Interviewer: An arginine beside a cluster of aromatic rings marks this site on a KTSC domain-containing protein from Hyphomicrobiales.

The target sequence is: MPSTSISKTDYDPESRVLSVWFVASGKRYEFEGVPPETFAAFRAAFAKGRFFNDHIRNHFRYRRISGDDER

The starting design, a 91-residue minibinder, is: SMSVKDLLRLLESVIKKLYKAIYDDRDPKLIAEAKREAEEAVKIAESYIRYFEANPDKASDDDVFDSADGIDARDEIDYLIEMAFMAIKEA

In silico complex, binder last:
Amino acid sequence: MPSTSISKTDYDPESRVLSVWFVASGKRYEFEGVPPETFAAFRAAFAKGRFFNDHIRNHFRYRRISGDDER
Amino acid sequence: SMSVKDLLRLLESVIKKLYKAIYDDRDPKLIAEAKREAEEAVKIAESYIRYFEANPDKASDDDVFDSADGIDARDEIDYLIEMAFMAIKEA
């Protein structure tokens, strides 16, 4: 796992949707249009939290998927 | 007084400052200060969430909800609290 604050990630290269689950809340966020090379760089990053904040957060349209909302 | 937008800006700022201190400055004093600032911002943000959860009819008073992309201000605050915890845990 990239960091203890992110419990899980799931990436679909065909749809280019990156899903990220957070430990503290259990909430899931979906990021649209994430290039495969960006996800590969995220997985390879030493400081995954910083990579996420620098290169994913605020760079792609996103939505929150809560326990109340199913896809 | 602090608006929801000011709170979101505060959270963004403390997250960025903390990662910079950890990975660029690499100075224990700057890290400790940035961590303390991030923890305080989270406490303020959690108080905002608790207030609006207890007072849902007050949401129109300060632009708490923005549905332009299907995400309201409360969802954005929760998101940034998660981001702040992620940075705090690394410090």

How do they meet?

Designer: That arginine is the target's Arg57. Binder helix 4 lies across it and the aromatic cluster, while helix 1 runs past target Gly49, Arg50 and Asn53. All structures and outcomes here are computed rather than measured, so real binding may differ.

Interviewer: What does the swap Y79F, on helix 4, do?

Designer: Computed binding goes up sharply, making this the current lead. The binder's Tyr79 rests against target Tyr29, Phe31, Arg57 and Tyr62. Phe79 keeps those neighbors and also reaches target Phe22 and Phe52. Only a hydroxyl is removed, so the ring probably settles better into this largely nonpolar pocket without a polar tip to bury.

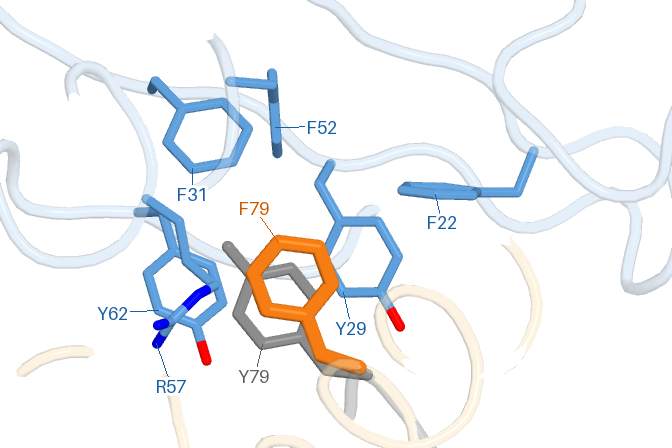
Y79F is shown with the old side chain in gray, the new one in orange, and target Phe22, Tyr29, Phe31, Phe52, Arg57 and Tyr62 in blue. In every panel, a dashed line is a polar contact in that particular model; the description keeps to bonds found in a majority of the models.

Interviewer: And F79N, at the same position?

Designer: It is a far poorer predicted binder, so Phe79 stays. The model cannot place this candidate reliably on the target. Asparagine is small and polar, and would presumably leave the aromatic pocket underfilled.

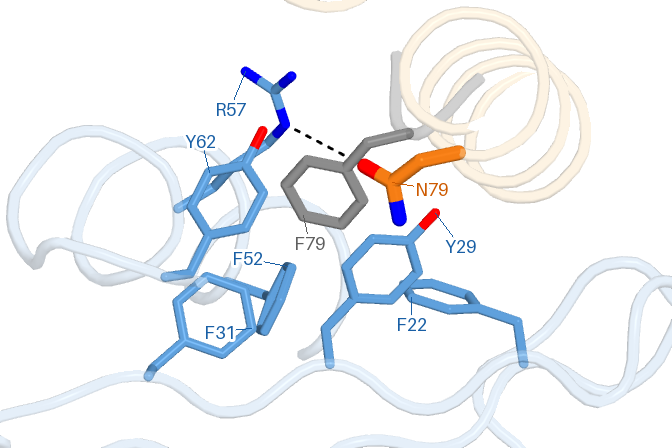
F79N appears among target Phe22, Tyr29, Phe31, Phe52, Arg57 and Tyr62.

Interviewer: How about I15V/F79Y/M86L, spanning helices 1 and 4?

Designer: That comes out far behind the current lead, with no dependable bound structure. In the lead, Ile15 grazes target Asn53, and Met86 lies against target Ser5, Ile6 and Gly49. Restoring the hydroxyl at 79 probably hurts, but the starting design docks with tyrosine there, so the other swaps may add to the damage.

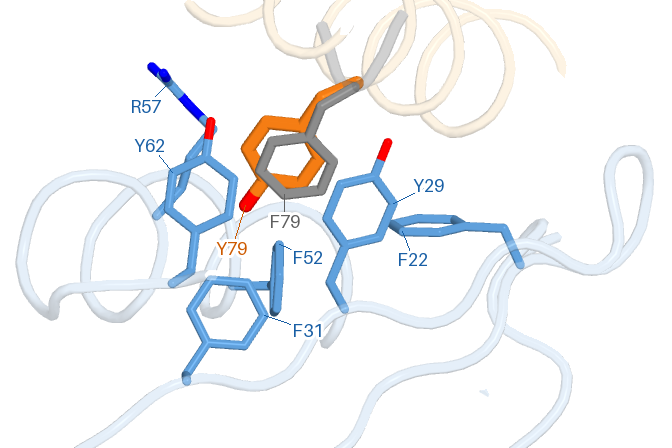
The F79Y swap is drawn with target Phe22, Tyr29, Phe31, Phe52, Arg57 and Tyr62.

Interviewer: What happens with E12D/L80N/F85L?

Designer: This candidate is a better predicted binder, and all three swaps carry forward. On helix 1, the shorter Asp12 keeps Glu12's salt bridge to target Arg57. On helix 4, Asn80 hydrogen-bonds to that arginine, where Leu80 only leaned on it. Position 85 loses a faint touch on target Thr4. Elsewhere, binder Ile15 settles against target Asn53, and binder Tyr19 regains a hydrogen bond to the target's Gly49 backbone that was lost with Y79F. Polar partners plausibly suit Arg57's charged tip, though no single swap can take the credit.

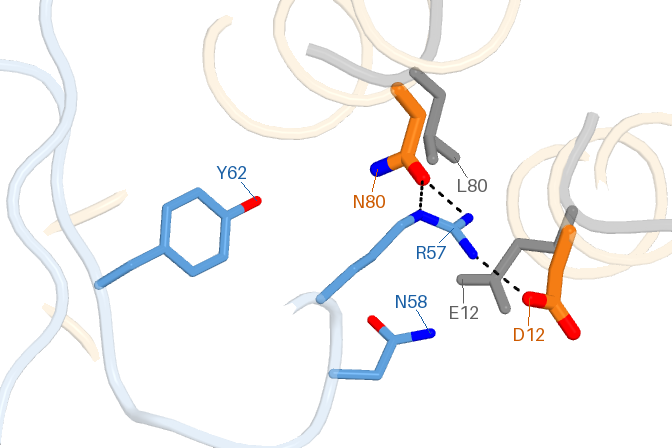
E12D/L80N is shown beside target Arg57, Asn58 and Tyr62.

Interviewer: Where does D24E/E76V/E82F land?

Designer: Far behind the current lead in the prediction. Glu24 preserves Asp24's salt bridge to target Arg50, and position 76 hardly meets target Tyr62 either way. Phe82 still touches target Phe22 but cannot make Glu82's hydrogen bond to target Ser25. The binder's Tyr19 and Tyr23 also lose contacts along helix 1. The missing hydrogen bond may matter, but the swaps cannot be separated here.

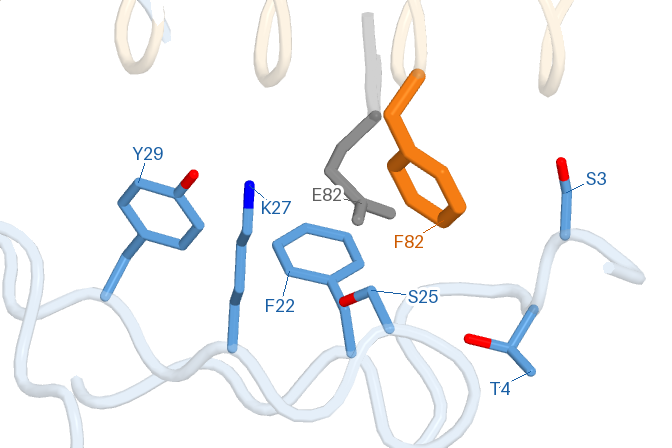
E82F is drawn with nearby target residues, including Phe22, Ser25 and Lys27.

Interviewer: What about I15W, on helix 1?

Designer: Computed binding drops steeply. Ile15 touches target Asn53, and tryptophan extends to Arg57 as well. However, binder Tyr19 loses its hydrogen bond to target Gly49 and its contact with Asn53, while binder Asp12 stops packing against Arg57. The bulky ring seems to gain its contact by crowding its neighbors.

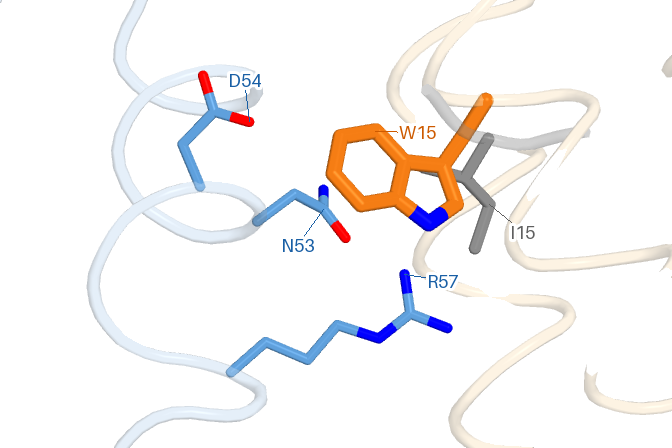
I15W appears next to target Asn53, Asp54 and Arg57.

Interviewer: And M86Q, toward the end of helix 4?

Designer: By the model, it is much less likely to bind. Met86 fits against target Ser5, Ile6 and Gly49. Glutamine leaves Ile6 and Gly49 and instead hydrogen-bonds with target Ser3, Thr4 and Ser5. Those bonds probably repay little of the lost nonpolar packing, because water can satisfy the same groups.

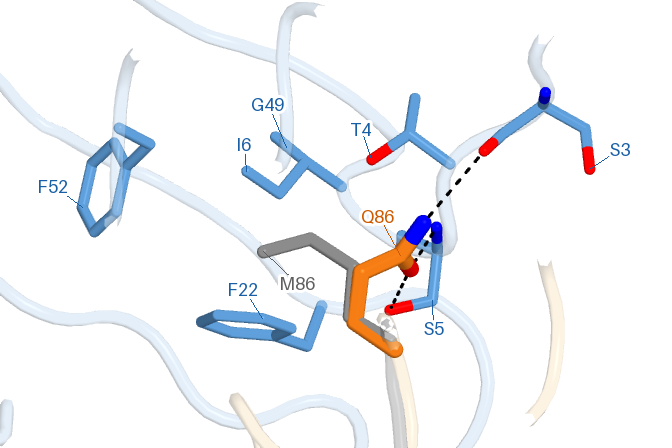
M86Q is shown with target Ser3, Thr4, Ser5, Ile6, Phe22, Gly49 and Phe52.

Interviewer: How does D78E, on the same helix, fare?

Designer: It comes out about level, so the lead keeps Asp78. Aspartate forms a salt bridge with target Lys27, and the longer glutamate reaches target Arg64 too. Surface salt bridges often add little, since they compete with water and restrain flexible side chains, and that may apply here.

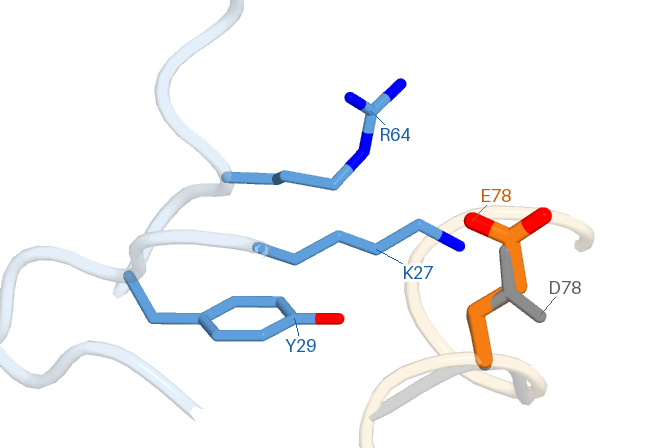
D78E is drawn beside target Lys27, Tyr29 and Arg64.

Interviewer: What does the model make of I15Y/Y19E/F79T?

Designer: It expects a much weaker binder and finds no trustworthy docking arrangement. In the current lead, Ile15 meets target Asn53, Tyr19 covers target Gly49, Arg50 and Asn53, and Phe79 fills the pocket. This candidate removes both interface rings and adds bulk at 15, any of which could contribute.

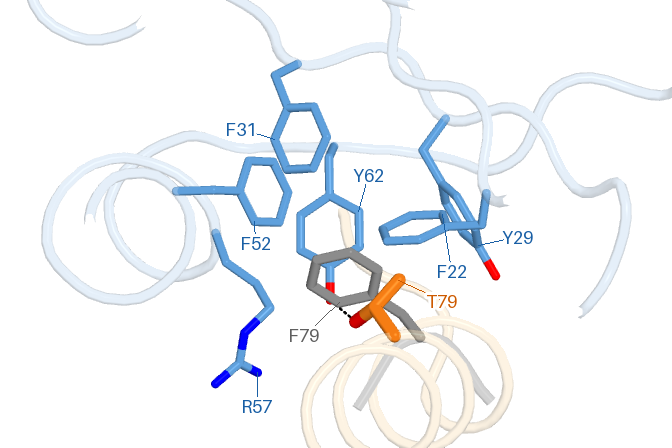
F79T is pictured among target Phe22, Tyr29, Phe31, Phe52, Arg57 and Tyr62.

Interviewer: Back at position 86, what about M86E?

Designer: Computed binding goes down. Like glutamine, glutamate hydrogen-bonds to target Thr4 and Ser5 while giving up methionine's contacts with target Ile6 and Gly49. Both results suggest that this spot prefers a nonpolar side chain to a polar one, charged or not.

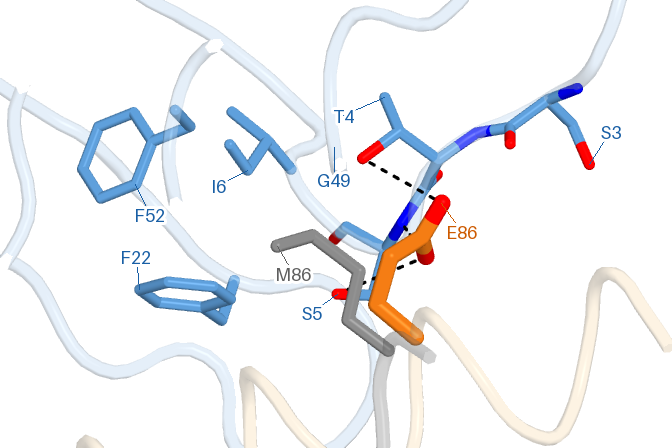
M86E appears with target residues including Thr4, Ser5, Ile6 and Gly49.

Interviewer: And E76I, earlier in helix 4?

Designer: That is a poorer predicted binder. Both side chains merely brush target Tyr62, so the local contacts don't explain it. Farther off, binder Tyr19 loses its Gly49 hydrogen bond and Asn53 contact, and binder Asp12 its packing on Arg57. A nonpolar residue branched close to the backbone might subtly shift the helices, but that is conjecture.

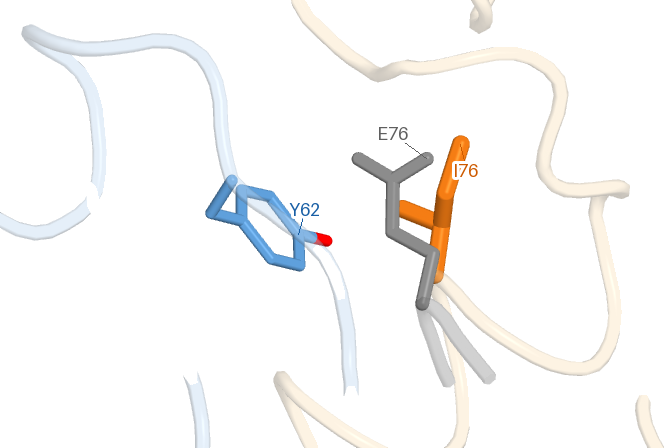
E76I is shown near target Tyr62.

Interviewer: How does I15F compare with the current lead?

Designer: It comes out behind in the prediction, so Ile15 stays. Phenylalanine keeps the contact with target Asn53 and adds Arg57, but binder Tyr19 again loses its hydrogen bond to target Gly49. The salt bridge from binder Asp69 to target Arg61 goes too. The penalty is milder than tryptophan's, which fits the idea of limited room.

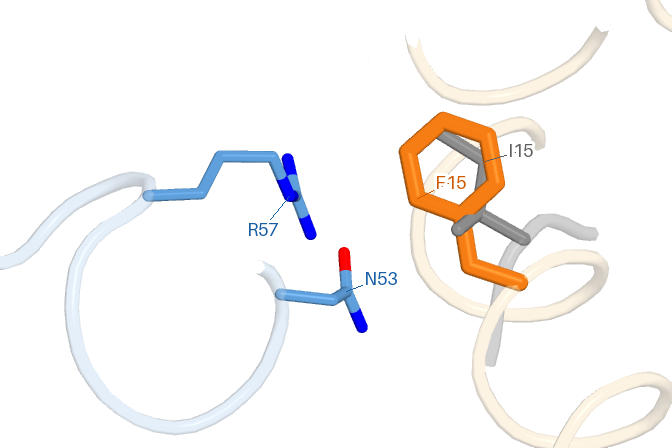
I15F is drawn alongside target Asn53 and Arg57.

Interviewer: One residue along, what does K16N do?

Designer: This candidate is more likely to bind, by the model, and becomes the current lead. Lys16 scarcely reaches target Asn53, whereas Asn16 hydrogen-bonds to it. Binder Asp12 also gains a hydrogen bond to target Asn58, although binder Ile15 slips off Asn53. A short amide appears well matched to the target's own, and shedding a positive charge near the target's arginines may help.

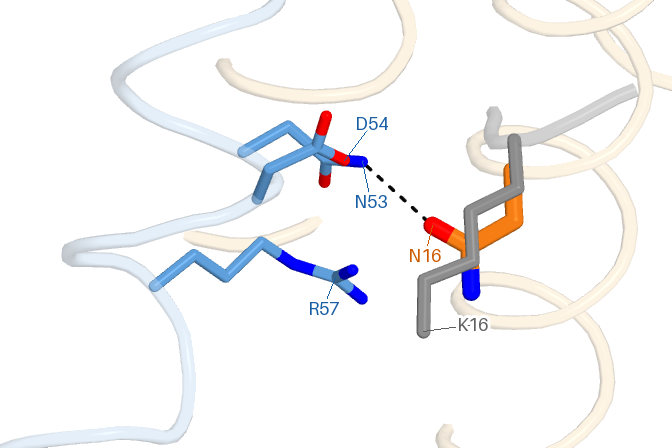
K16N is pictured with target Asn53, Asp54 and Arg57.

Interviewer: What comes of F79I/E82Y/E90Q, all on helix 4?

Designer: A large fall in computed binding. Ile79 stays in the pocket but loses Phe79's contacts with target Phe52 and Arg57, along with its backbone hydrogen bond to target Tyr29. Tyr82 retains Glu82's interactions with target Phe22 and Ser25, and position 90 gives up only marginal contact. The incompletely filled pocket is the likeliest cause, though it isn't isolated.

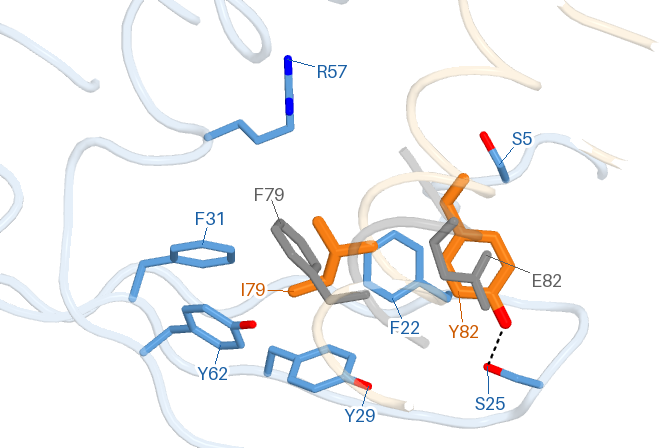
F79I/E82Y appears with target residues including Phe22, Ser25, Tyr29, Phe31 and Tyr62.

Interviewer: And K89L, near the binder's C-terminus?

Designer: Predicted binding is essentially unchanged, and Lys89 remains. Lysine skims target Thr4 and Ser5, while leucine sits more firmly against Thr4. Meanwhile, binder Asp69 trades its salt bridge with target Arg61 for a backbone hydrogen bond. Extra packing at this rim seems to count for little.

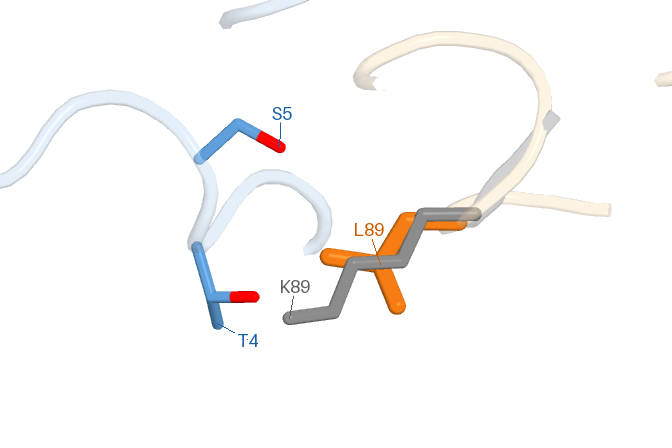
K89L is shown beside target Thr4 and Ser5.

Interviewer: What about reversing a charge with E76R?

Designer: It roughly ties with the current lead in the prediction and isn't kept. Arginine, like glutamate, makes only glancing contact with target Tyr62, which suggests that the sign of the charge hardly matters here.

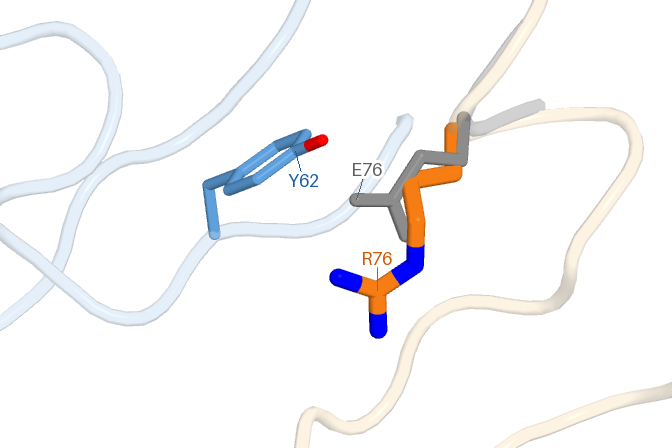
E76R is drawn next to target Tyr62.

Interviewer: And E76H?

Designer: Computed binding holds about steady, so Glu76 stays. Histidine turns that glancing contact into packing and a hydrogen bond with target Tyr62, without evident benefit. Set beside the isoleucine result, this suggests that position 76 accepts varied polar side chains while contributing little directly.

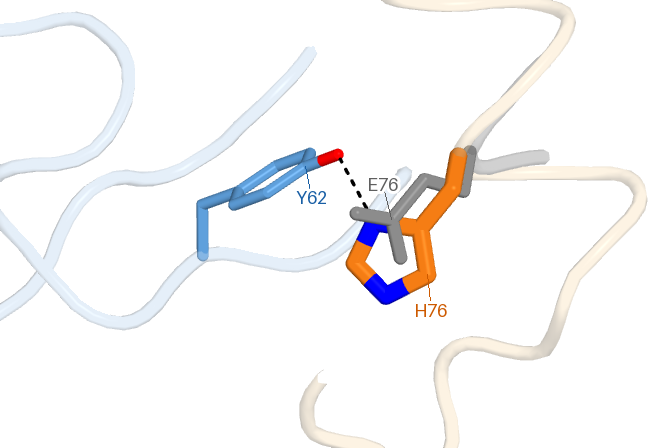
E76H appears alongside target Tyr62.

Interviewer: How does D69S/F79A/E82H do?

Designer: It is expected to be a far weaker binder. In a binder loop, Ser69 replaces Asp69's salt bridge to target Arg61 with a backbone hydrogen bond. His82 keeps Glu82's target partners, Phe22 and Ser25. Ala79 still touches target Tyr29 and Tyr62 but cannot reach Phe22, Phe31, Phe52 or Arg57. The vacated pocket probably dominates, although the other swaps may share the blame.

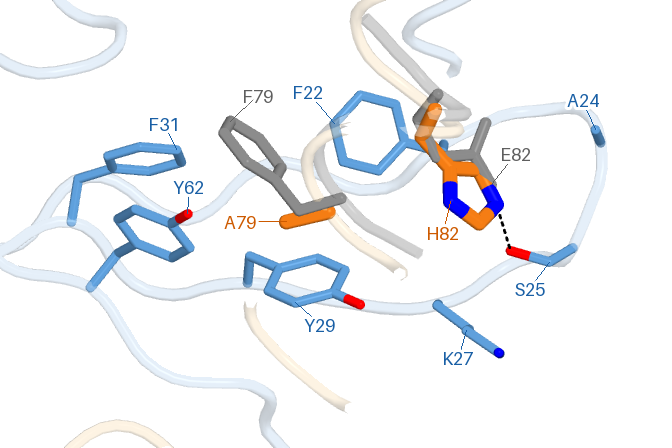
F79A/E82H is pictured with target residues including Phe22, Ser25, Tyr29, Phe31 and Tyr62.

Interviewer: Which candidate is best overall?

Designer: The one carrying E12D/K16N/Y79F/L80N/F85L. It is a far better predicted binder than the start, and its interface is modelled with confidence.

Its sequence is: SMSVKDLLRLLDSVINKLYKAIYDDRDPKLIAEAKREAEEAVKIAESYIRYFEANPDKASDDDVFDSADGIDARDEIDFNIEMALMAIKEA

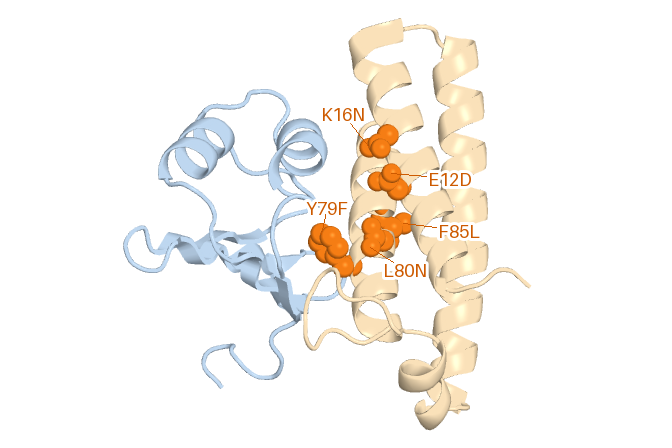
The whole final complex is shown with the target in pale blue, the binder in pale orange, and the side chains that differ from the start as orange spheres.

Interviewer: So what does this target want from a binder?

Designer: Above all, the predictions favor phenylalanine at binder position 79, filling the pocket formed by target Phe22, Tyr29, Phe31, Phe52, Arg57 and Tyr62. They favor methionine at 86 against target Ile6 and Gly49, and asparagine at 16 to pair with target Asn53. The short polar residues Asp12 and Asn80 appear to suit target Arg57, though their benefit is seen only together with Leu85.

Around that core, the modelled binder lays Tyr19 and Tyr23 against target Arg50, rests Met83 on target Phe52, and hydrogen-bonds Glu82 to target Ser25. Its Asp24, Asp69, Asp75 and Asp78 pair with target Arg50, Arg61, Arg64 and Lys27 respectively, although the separate worth of these contacts is unknown.

The predictions argue against a hydroxyl or a smaller side chain at 79, polar replacements at 86, large rings at 15 and isoleucine at 76. Added contacts at the rim bring little. What they favor is a well-filled nonpolar core, bordered by polar side chains that reach their partners without crowding their neighbors.